Designing a minibinder against the Thoeris protein ThsB

The target is a ThsB TIR-like domain-containing protein from Thoeris, a bacterial defense system against phages. All structures and binding effects here are model predictions, and experiments might show something different.

Target sequence: MKRRVFYSFHYQKDNWRVSQIRNIGAIEGNKIATDNEWEEVKRQGDLAIRYWINENLENRSCLIVLIGEETSTRKWVLYEIEEAWNRGMGVLGVYIENLKDNKGNFSQRGKNPFEKFNFQDDSFIPFSCIVPILDPEKFEMESFFTDLGGNSSYNIIGKNLEQYIEKAIEKRKGLGNIIKNV

Starting design: MKKRQKKTLESLINLVKNEKDYKQVKQFIKQRGKKDGDPESEDVKELLKALDERYEQVLKEQNQ

The predicted pose of the binder on its target:
Amino acid sequence: MKRRVFYSFHYQKDNWRVSQIRNIGAIEGNKIATDNEWEEVKRQGDLAIRYWINENLENRSCLIVLIGEETSTRKWVLYEIEEAWNRGMGVLGVYIENLKDNKGNFSQRGKNPFEKFNFQDDSFIPFSCIVPILDPEKFEMESFFTDLGGNSSYNIIGKNLEQYIEKAIEKRKGLGNIIKNV
Amino acid sequence: MKKRQKKTLESLINLVKNEKDYKQVKQFIKQRGKKDGDPESEDVKELLKALDERYEQVLKEQNQ
């Protein structure tokens, strides 16, 4: 079964890294808007951005937050997390700092954006503890001998992304809505 | 109209603060009705009424 997903990321900082992931497996992601499409939506203002995001979340089962160095500071990434979860979608994160940019450089690890949310129902469970995060560094230490010259983060993400999508969808079941921390 | 889509439009109505916002949300409501193949549905009529009422409130607040 092919899951329909929504990739959420810092476009200006990480679009090159993200382009590598969109070719992974039998997963149907949202089309990354061209620069012209995104600039047109931004010109129309906040209400247009909100409408566009909600239209593009429709009929998707999971939000995948691609966590780069500055992803947790982006208000529209945070809006996408809140909207996706509260409409019943699964949510997962993927650390992408070890995917090379167009100059061949890595970035530093960004803060976990899910730490910016609490459950509305006074649960003591942090939202960030619920959300699965695919961390290629945990796998790279275990696969050191098998990936000596390759792009191991790309391969690890590719092998594990479908499993994490299913995990995130299952984890959403039976939990309440979230709200941003102050 | 799907329940989620109606809820989205209702939330946008509540964020209307000026004439630009009013015209923009009005366009979103009408476009949704057209996509659903029922531009004069009860949902569309209800949303347009709520939008007009919200904008009347905005104008009253500006006259203080």

The starting design is a 64-residue minibinder that rests two helices against a largely helical patch of the target. On the binder's first helix, T8 meets target N54, while L9, L12 and L15 lie along target Y51, R50 and L47. The binder's R4 sits against target R87, which shares its positive charge, and the nearby K2 forms a salt bridge with target E58.

On the binder's second helix, D21 touches target L47, Q24 hydrogen-bonds to the backbone of target Q44, F28 covers target A48 and Y51, and R32 pairs with target E55. Each round alters the best design so far, and every position changed belongs to the binder.

Round 1. The change is F to Q at position 28, on the second helix, where the phenylalanine ring rests on target A48 and Y51. The predicted outcome is a binder much looser than the starting design. The model finds no reliable placement for it, so there are no new contacts to read. A polar amide is probably a poor substitute for a broad, nonpolar ring over an alanine and a tyrosine. The change is dropped.

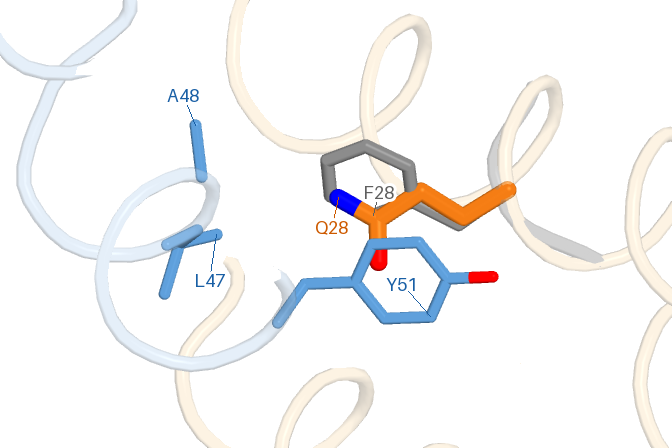
F to Q at position 28, laid onto the earlier design's pose near target L47, A48 and Y51, with the old side chain gray, the new one orange and target residues blue. Throughout, dashed lines are the polar contacts of just the one model drawn; the text follows the consensus of the predictions, so the two can differ.

Round 2. The change is T to V at position 8, where the first helix touches target N54. For this variant, the predicted affinity holds steady. Valine keeps that contact, and elsewhere the binder's R32 and K35 gain salt bridges to target E58 and E55, respectively. Valine is nearly threonine's shape, with a methyl in place of the hydroxyl, which suggests that the hydroxyl adds little here. The starting design stays in place.

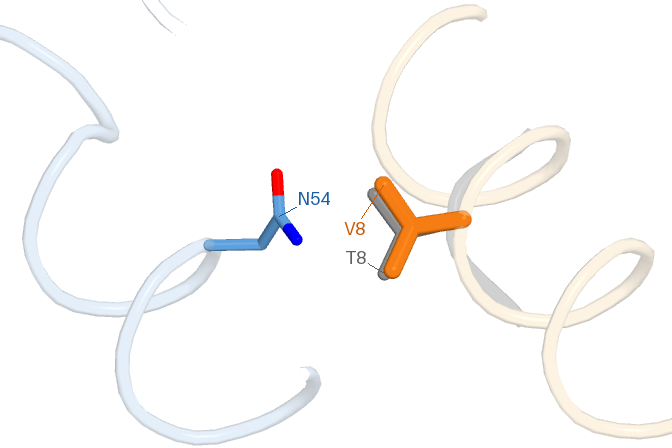
T to V at position 8, beside target N54.

Round 3. The change is L to Y at position 15, a first-helix leucine lying against target L47 and R50. The variant's predicted affinity sinks below that of the best design so far. Tyrosine still touches L47 but loses R50. Its long, flat ring may fit less well than leucine between the target's leucine and the arginine's hydrocarbon stem. L15 stays.

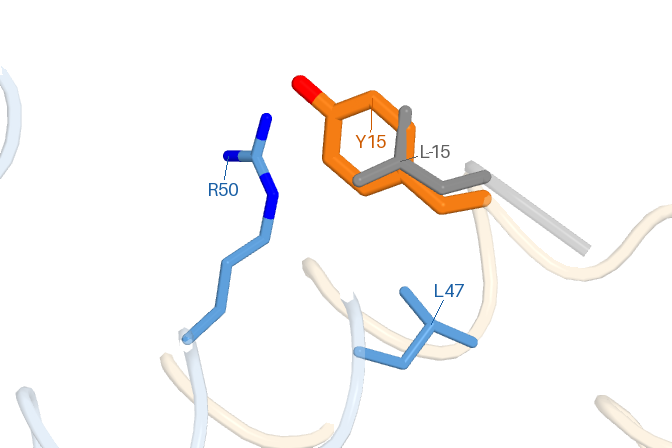
L to Y at position 15, with target L47 and R50.

Round 4. The change is R to M at position 32, whose arginine makes a salt bridge from the second helix to target E55. The model estimates that this greatly diminishes binding, and it cannot settle on a bound arrangement. Methionine is long and flexible like arginine but carries no charge, so losing the pairing with E55 is the likely cause. R32 stays.

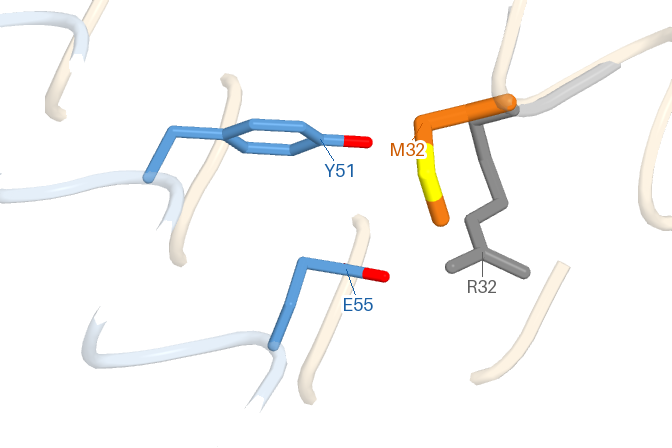
R to M at position 32, laid onto the earlier design's pose near target Y51 and E55.

Round 5. Two changes come together: T to V at position 8, which touches target N54, and L to S at position 12, which rests on target R50 and Y51. The binder bearing both is predicted to engage the target less tightly than the best design so far. V8 still meets N54, but S12 only grazes target L47. The extra salt bridges of round 2 reappear, the binder's F28 reaches L47, and its R4 is no longer close to the charge of target R87. Since V8 alone is neutral, the loss points to serine, probably too small and polar to fill leucine's space. Neither change is kept.

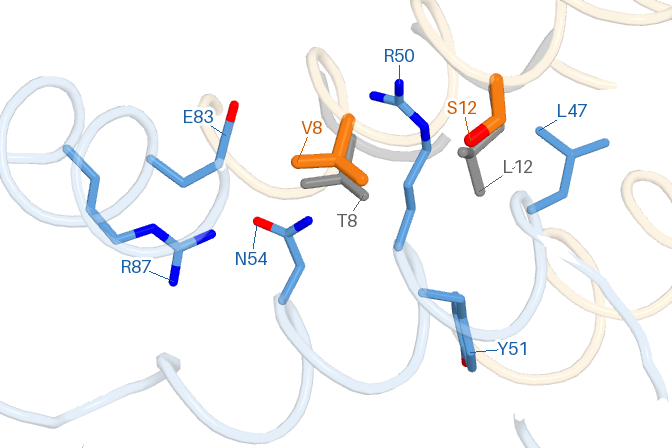
L to S at position 12 and T to V at position 8, with target L47, R50, Y51, N54, E83 and R87.

Round 6. The changes are Q to E at position 5, which only brushes target E55 and E58, and F to M at position 28, the ring over target A48 and Y51. The prediction is for a binder far looser than the best design so far, with no dependable pose. The new glutamate may be repelled by the target's glutamates, and methionine, though nonpolar, lacks the ring's flat face. Either or both could be responsible, and both are discarded.

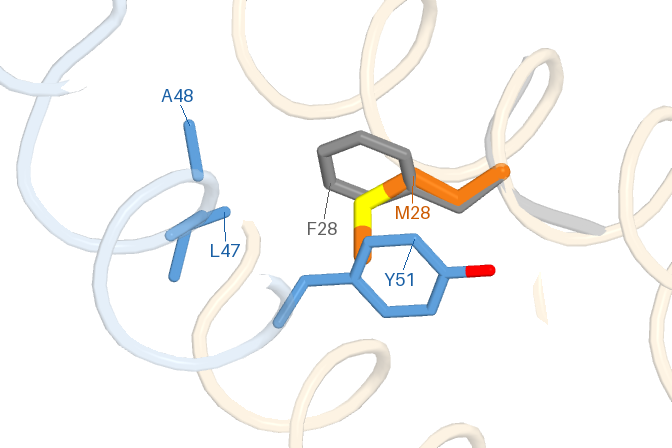
F to M at position 28, laid onto the earlier design's pose near target L47, A48 and Y51.

Round 7. The changes are T to I at position 8, next to target N54, and L to V at position 15, next to target L47 and R50. For this variant, the predicted affinity declines sharply, and the bound position is too uncertain to give contacts. Isoleucine adds bulk at one site while valine shortens the reach at the other. Both also branch close to the backbone, which helices tend to disfavor, although the original threonine does too. The effects cannot be separated, and neither change goes forward.

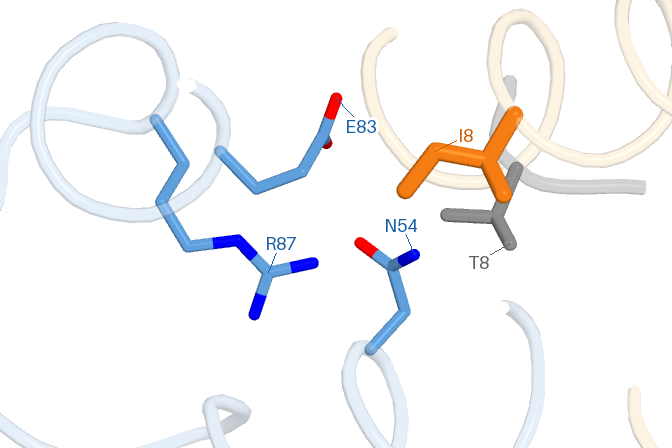
T to I at position 8, with target N54, E83 and R87.

Round 8. The change is S to E at position 11, a first-helix serine with no lasting contact with the target. The variant's predicted affinity rises above that of the best design so far. Yet the new glutamate lies near target E83, where like charges should repel, so the contacts do not explain the gain. Glutamate generally favors helices more than serine does, but that is only a possible reason. E11 is carried forward.

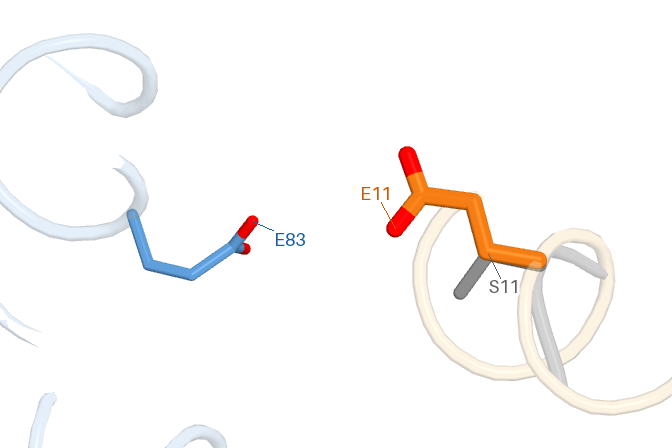
S to E at position 11, near target E83.

Round 9. The changes are Q to E at position 5, in faint contact with target E58, and R to I at position 32, the partner of target E55. The model estimates a steep drop in binding and offers no trustworthy pose. Removing arginine's charge could be enough, as round 4 suggests, and adding an acid near E58 may make matters worse. This round cannot divide the blame, and both changes are dropped.

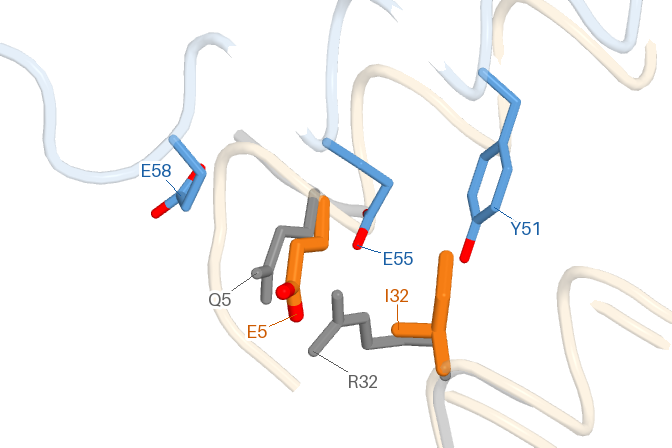
R to I at position 32 and Q to E at position 5, laid onto the earlier design's pose near target Y51, E55 and E58.

Round 10. The change is Q to H at position 24, where the second helix hydrogen-bonds to the backbone of target Q44. The binder bearing it is expected to hold the target less tightly than the best design so far. Histidine keeps the hydrogen bond and also leans against Q44, so the contacts give no clear reason for the loss. An added contact need not mean a better design. Q24 stays.

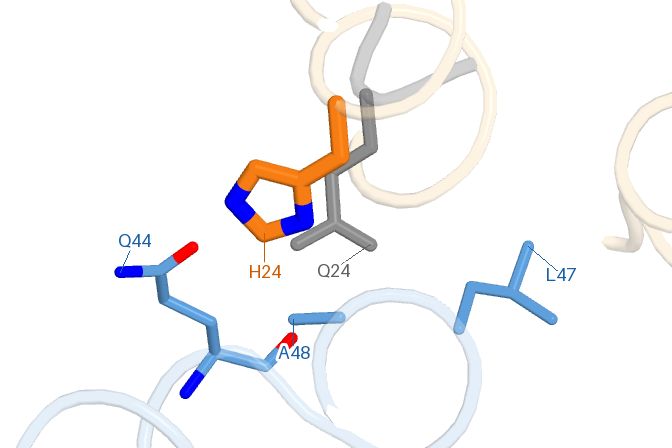
Q to H at position 24, with target Q44, L47 and A48.

Round 11. The change is L to K at position 12, the leucine on target R50 and Y51. The predicted result is a binder much looser than the best design so far, and no convincing complex emerges. Lysine would bring a positive charge into a partly buried spot beside R50, probably paying both for repulsion and for shedding water. L12 stays.

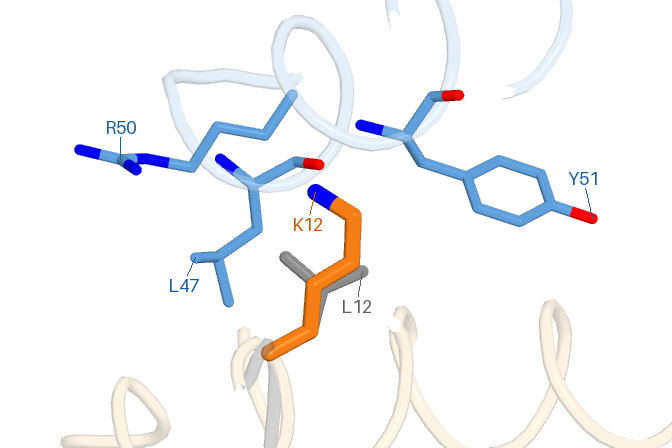
L to K at position 12, laid onto the earlier design's pose near target L47, R50 and Y51.

Round 12. Two charges are reversed: E to K at position 11, near target E83, and K to E at position 35, on the second helix just within reach of target E55. For this variant, the predicted affinity declines. K11 forms a salt bridge with E83, while E35 sits close to the like charge of E55. Repulsion there may outweigh the new bridge, or losing E11 may itself carry a cost. Neither is tested alone, and neither change is kept.

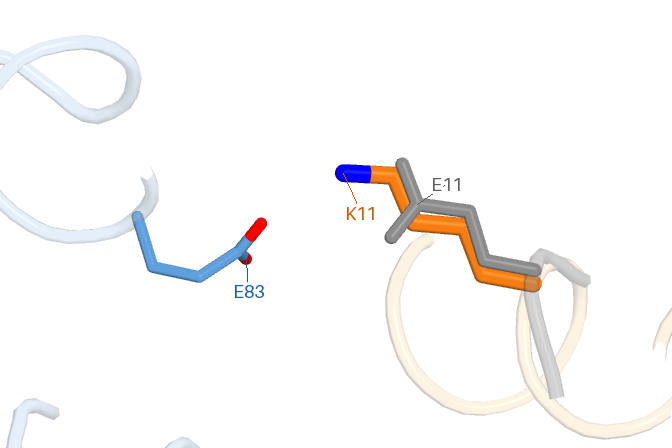
E to K at position 11, near target E83.

Round 13. The change is L to W at position 12, again replacing the side chain that meets target R50 and Y51. The variant's predicted affinity falls below that of the best design so far. Tryptophan spreads across target L47, R50, Y51 and N54 and hydrogen-bonds to target Y79. The binder's R4, T8 and V25 gain contacts too, but its K2 loses target E58 and N59. The large ring seems to shift how the binder sits. Together with serine and lysine, it suggests a site suited to a medium-sized nonpolar residue, and L12 stays.

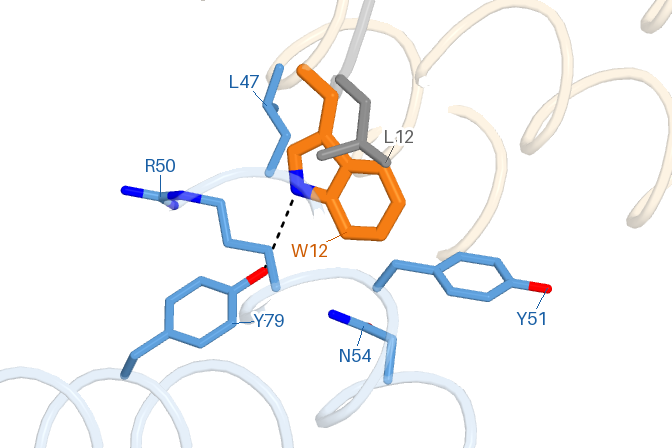
L to W at position 12, with target L47, R50, Y51, N54 and Y79.

Round 14. The change is R to Y at position 4, early in the first helix. In the best design so far, this arginine forms a salt bridge with target E83 but also presses against the positively charged target R87. The model estimates that the change boosts binding. Tyrosine keeps the contact with R87, while the binder's Q5 gains a hydrogen bond to the backbone of target N54, and its R32 and K35 pair with target E58. A neutral ring can lie against arginine without repulsion, which plausibly more than repays the lost bridge. Y4 is carried forward with E11.

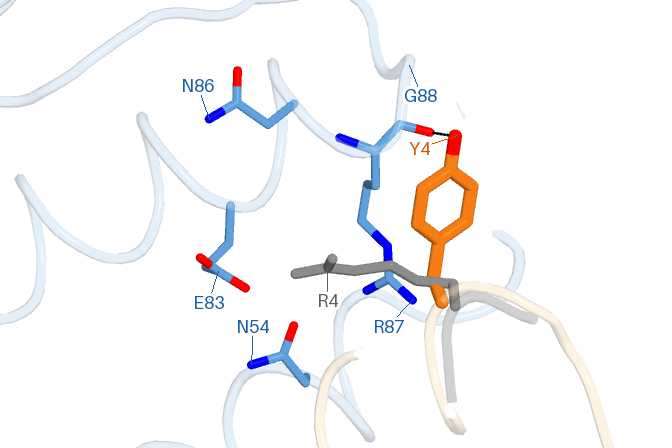
R to Y at position 4, with target N54, E83, N86, R87 and G88.

Round 15. The changes are E to S at position 11, near target E83, and N to D at position 14, which has no regular target contact. The binder bearing both is predicted to engage the target about as tightly as the best design so far. Neither new residue holds a contact, and those just gained by the binder's Q5, R32 and K35 disappear. Given round 8, undoing E11 might have been costly. Perhaps D14 compensates, or E11 matters less once Y4 is present. The design keeps E11 and N14.

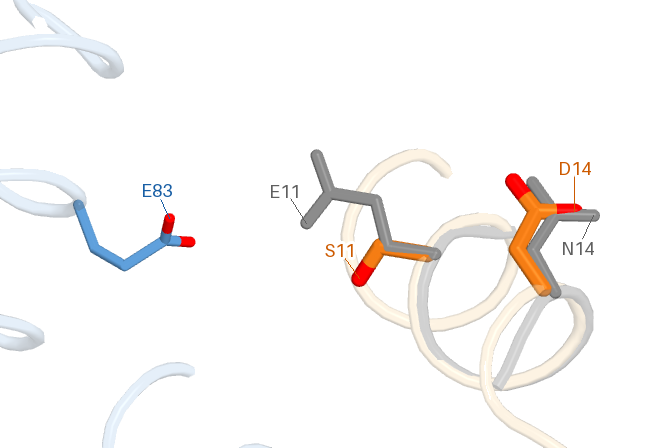
E to S at position 11 and N to D at position 14, with target E83.

Round 16. The changes are Q to N at position 5 and T to V at position 8. The glutamine touches target E58 and hydrogen-bonds to the backbone of target N54, while the threonine both touches and hydrogen-bonds to N54. The predicted outcome is a binder tighter than the best design so far. N5 hydrogen-bonds to target E58 and R87, and V8 stays against N54. The binder's Y4 now also meets target N86 and E83, hydrogen-bonding to the latter, although its K2 loses the salt bridge to E58. The shorter amide may seat this end of the helix better, but V8's neutral result comes from an earlier design, so the credit belongs to the pair. Both are kept.

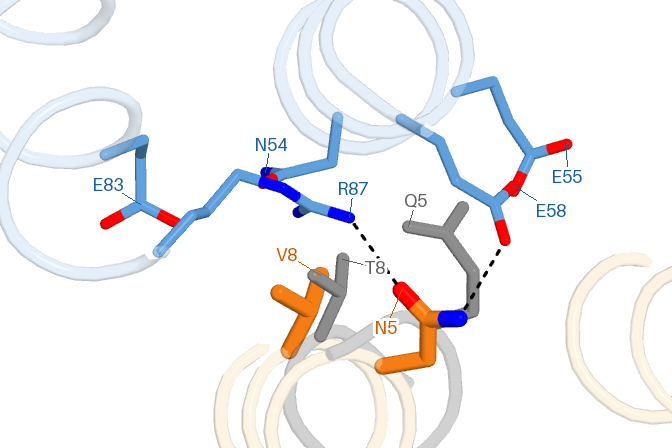
Q to N at position 5 and T to V at position 8, with target N54, E55, E58, E83 and R87.

The design from round 16 is the best overall. It differs from the start by R to Y at position 4, Q to N at position 5, T to V at position 8 and S to E at position 11, all on the first helix. It is predicted to bind far better than the start, with a confidently modelled interface.

Final design: MKKYNKKVLEELINLVKNEKDYKQVKQFIKQRGKKDGDPESEDVKELLKALDERYEQVLKEQNQ

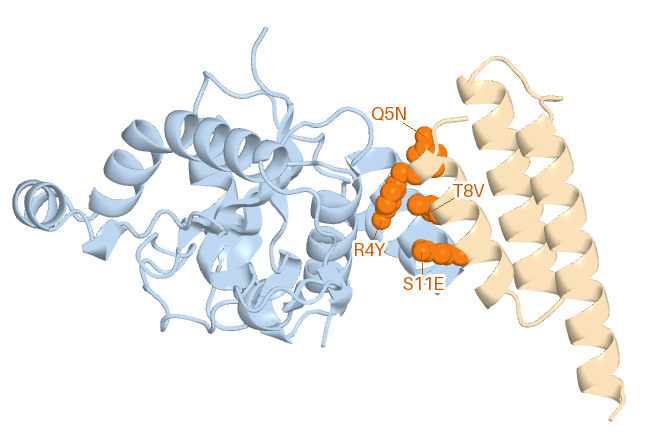
The final complex, with the target pale blue, the binder pale orange and side chains that differ from the start shown as orange spheres.

For this target, the predictions favor a nonpolar center over target L47, A48, R50 and Y51, supplied by the binder's leucines at 12 and 15 and phenylalanine at 28. L9 also lies there but is untested. Beside the target's acidic E55 and E58, they favor positive charge, most clearly arginine at binder position 32, with lysine at 35 joining it. Near target E83, N86 and R87, they favor tyrosine at binder position 4, followed by the pairing of asparagine at 5 with valine at 8. Glutamine at 24 is preferred to histidine against target Q44, and glutamate at 11 helps in one setting for reasons that remain unclear.

The predictions argue against small polar, charged or oversized residues at binder position 12, tyrosine at 15, giving up the ring at 28, and removing the charge at 32. Acids at 5 or 35, facing the target's glutamates, also look best avoided, although they are only tried alongside other changes.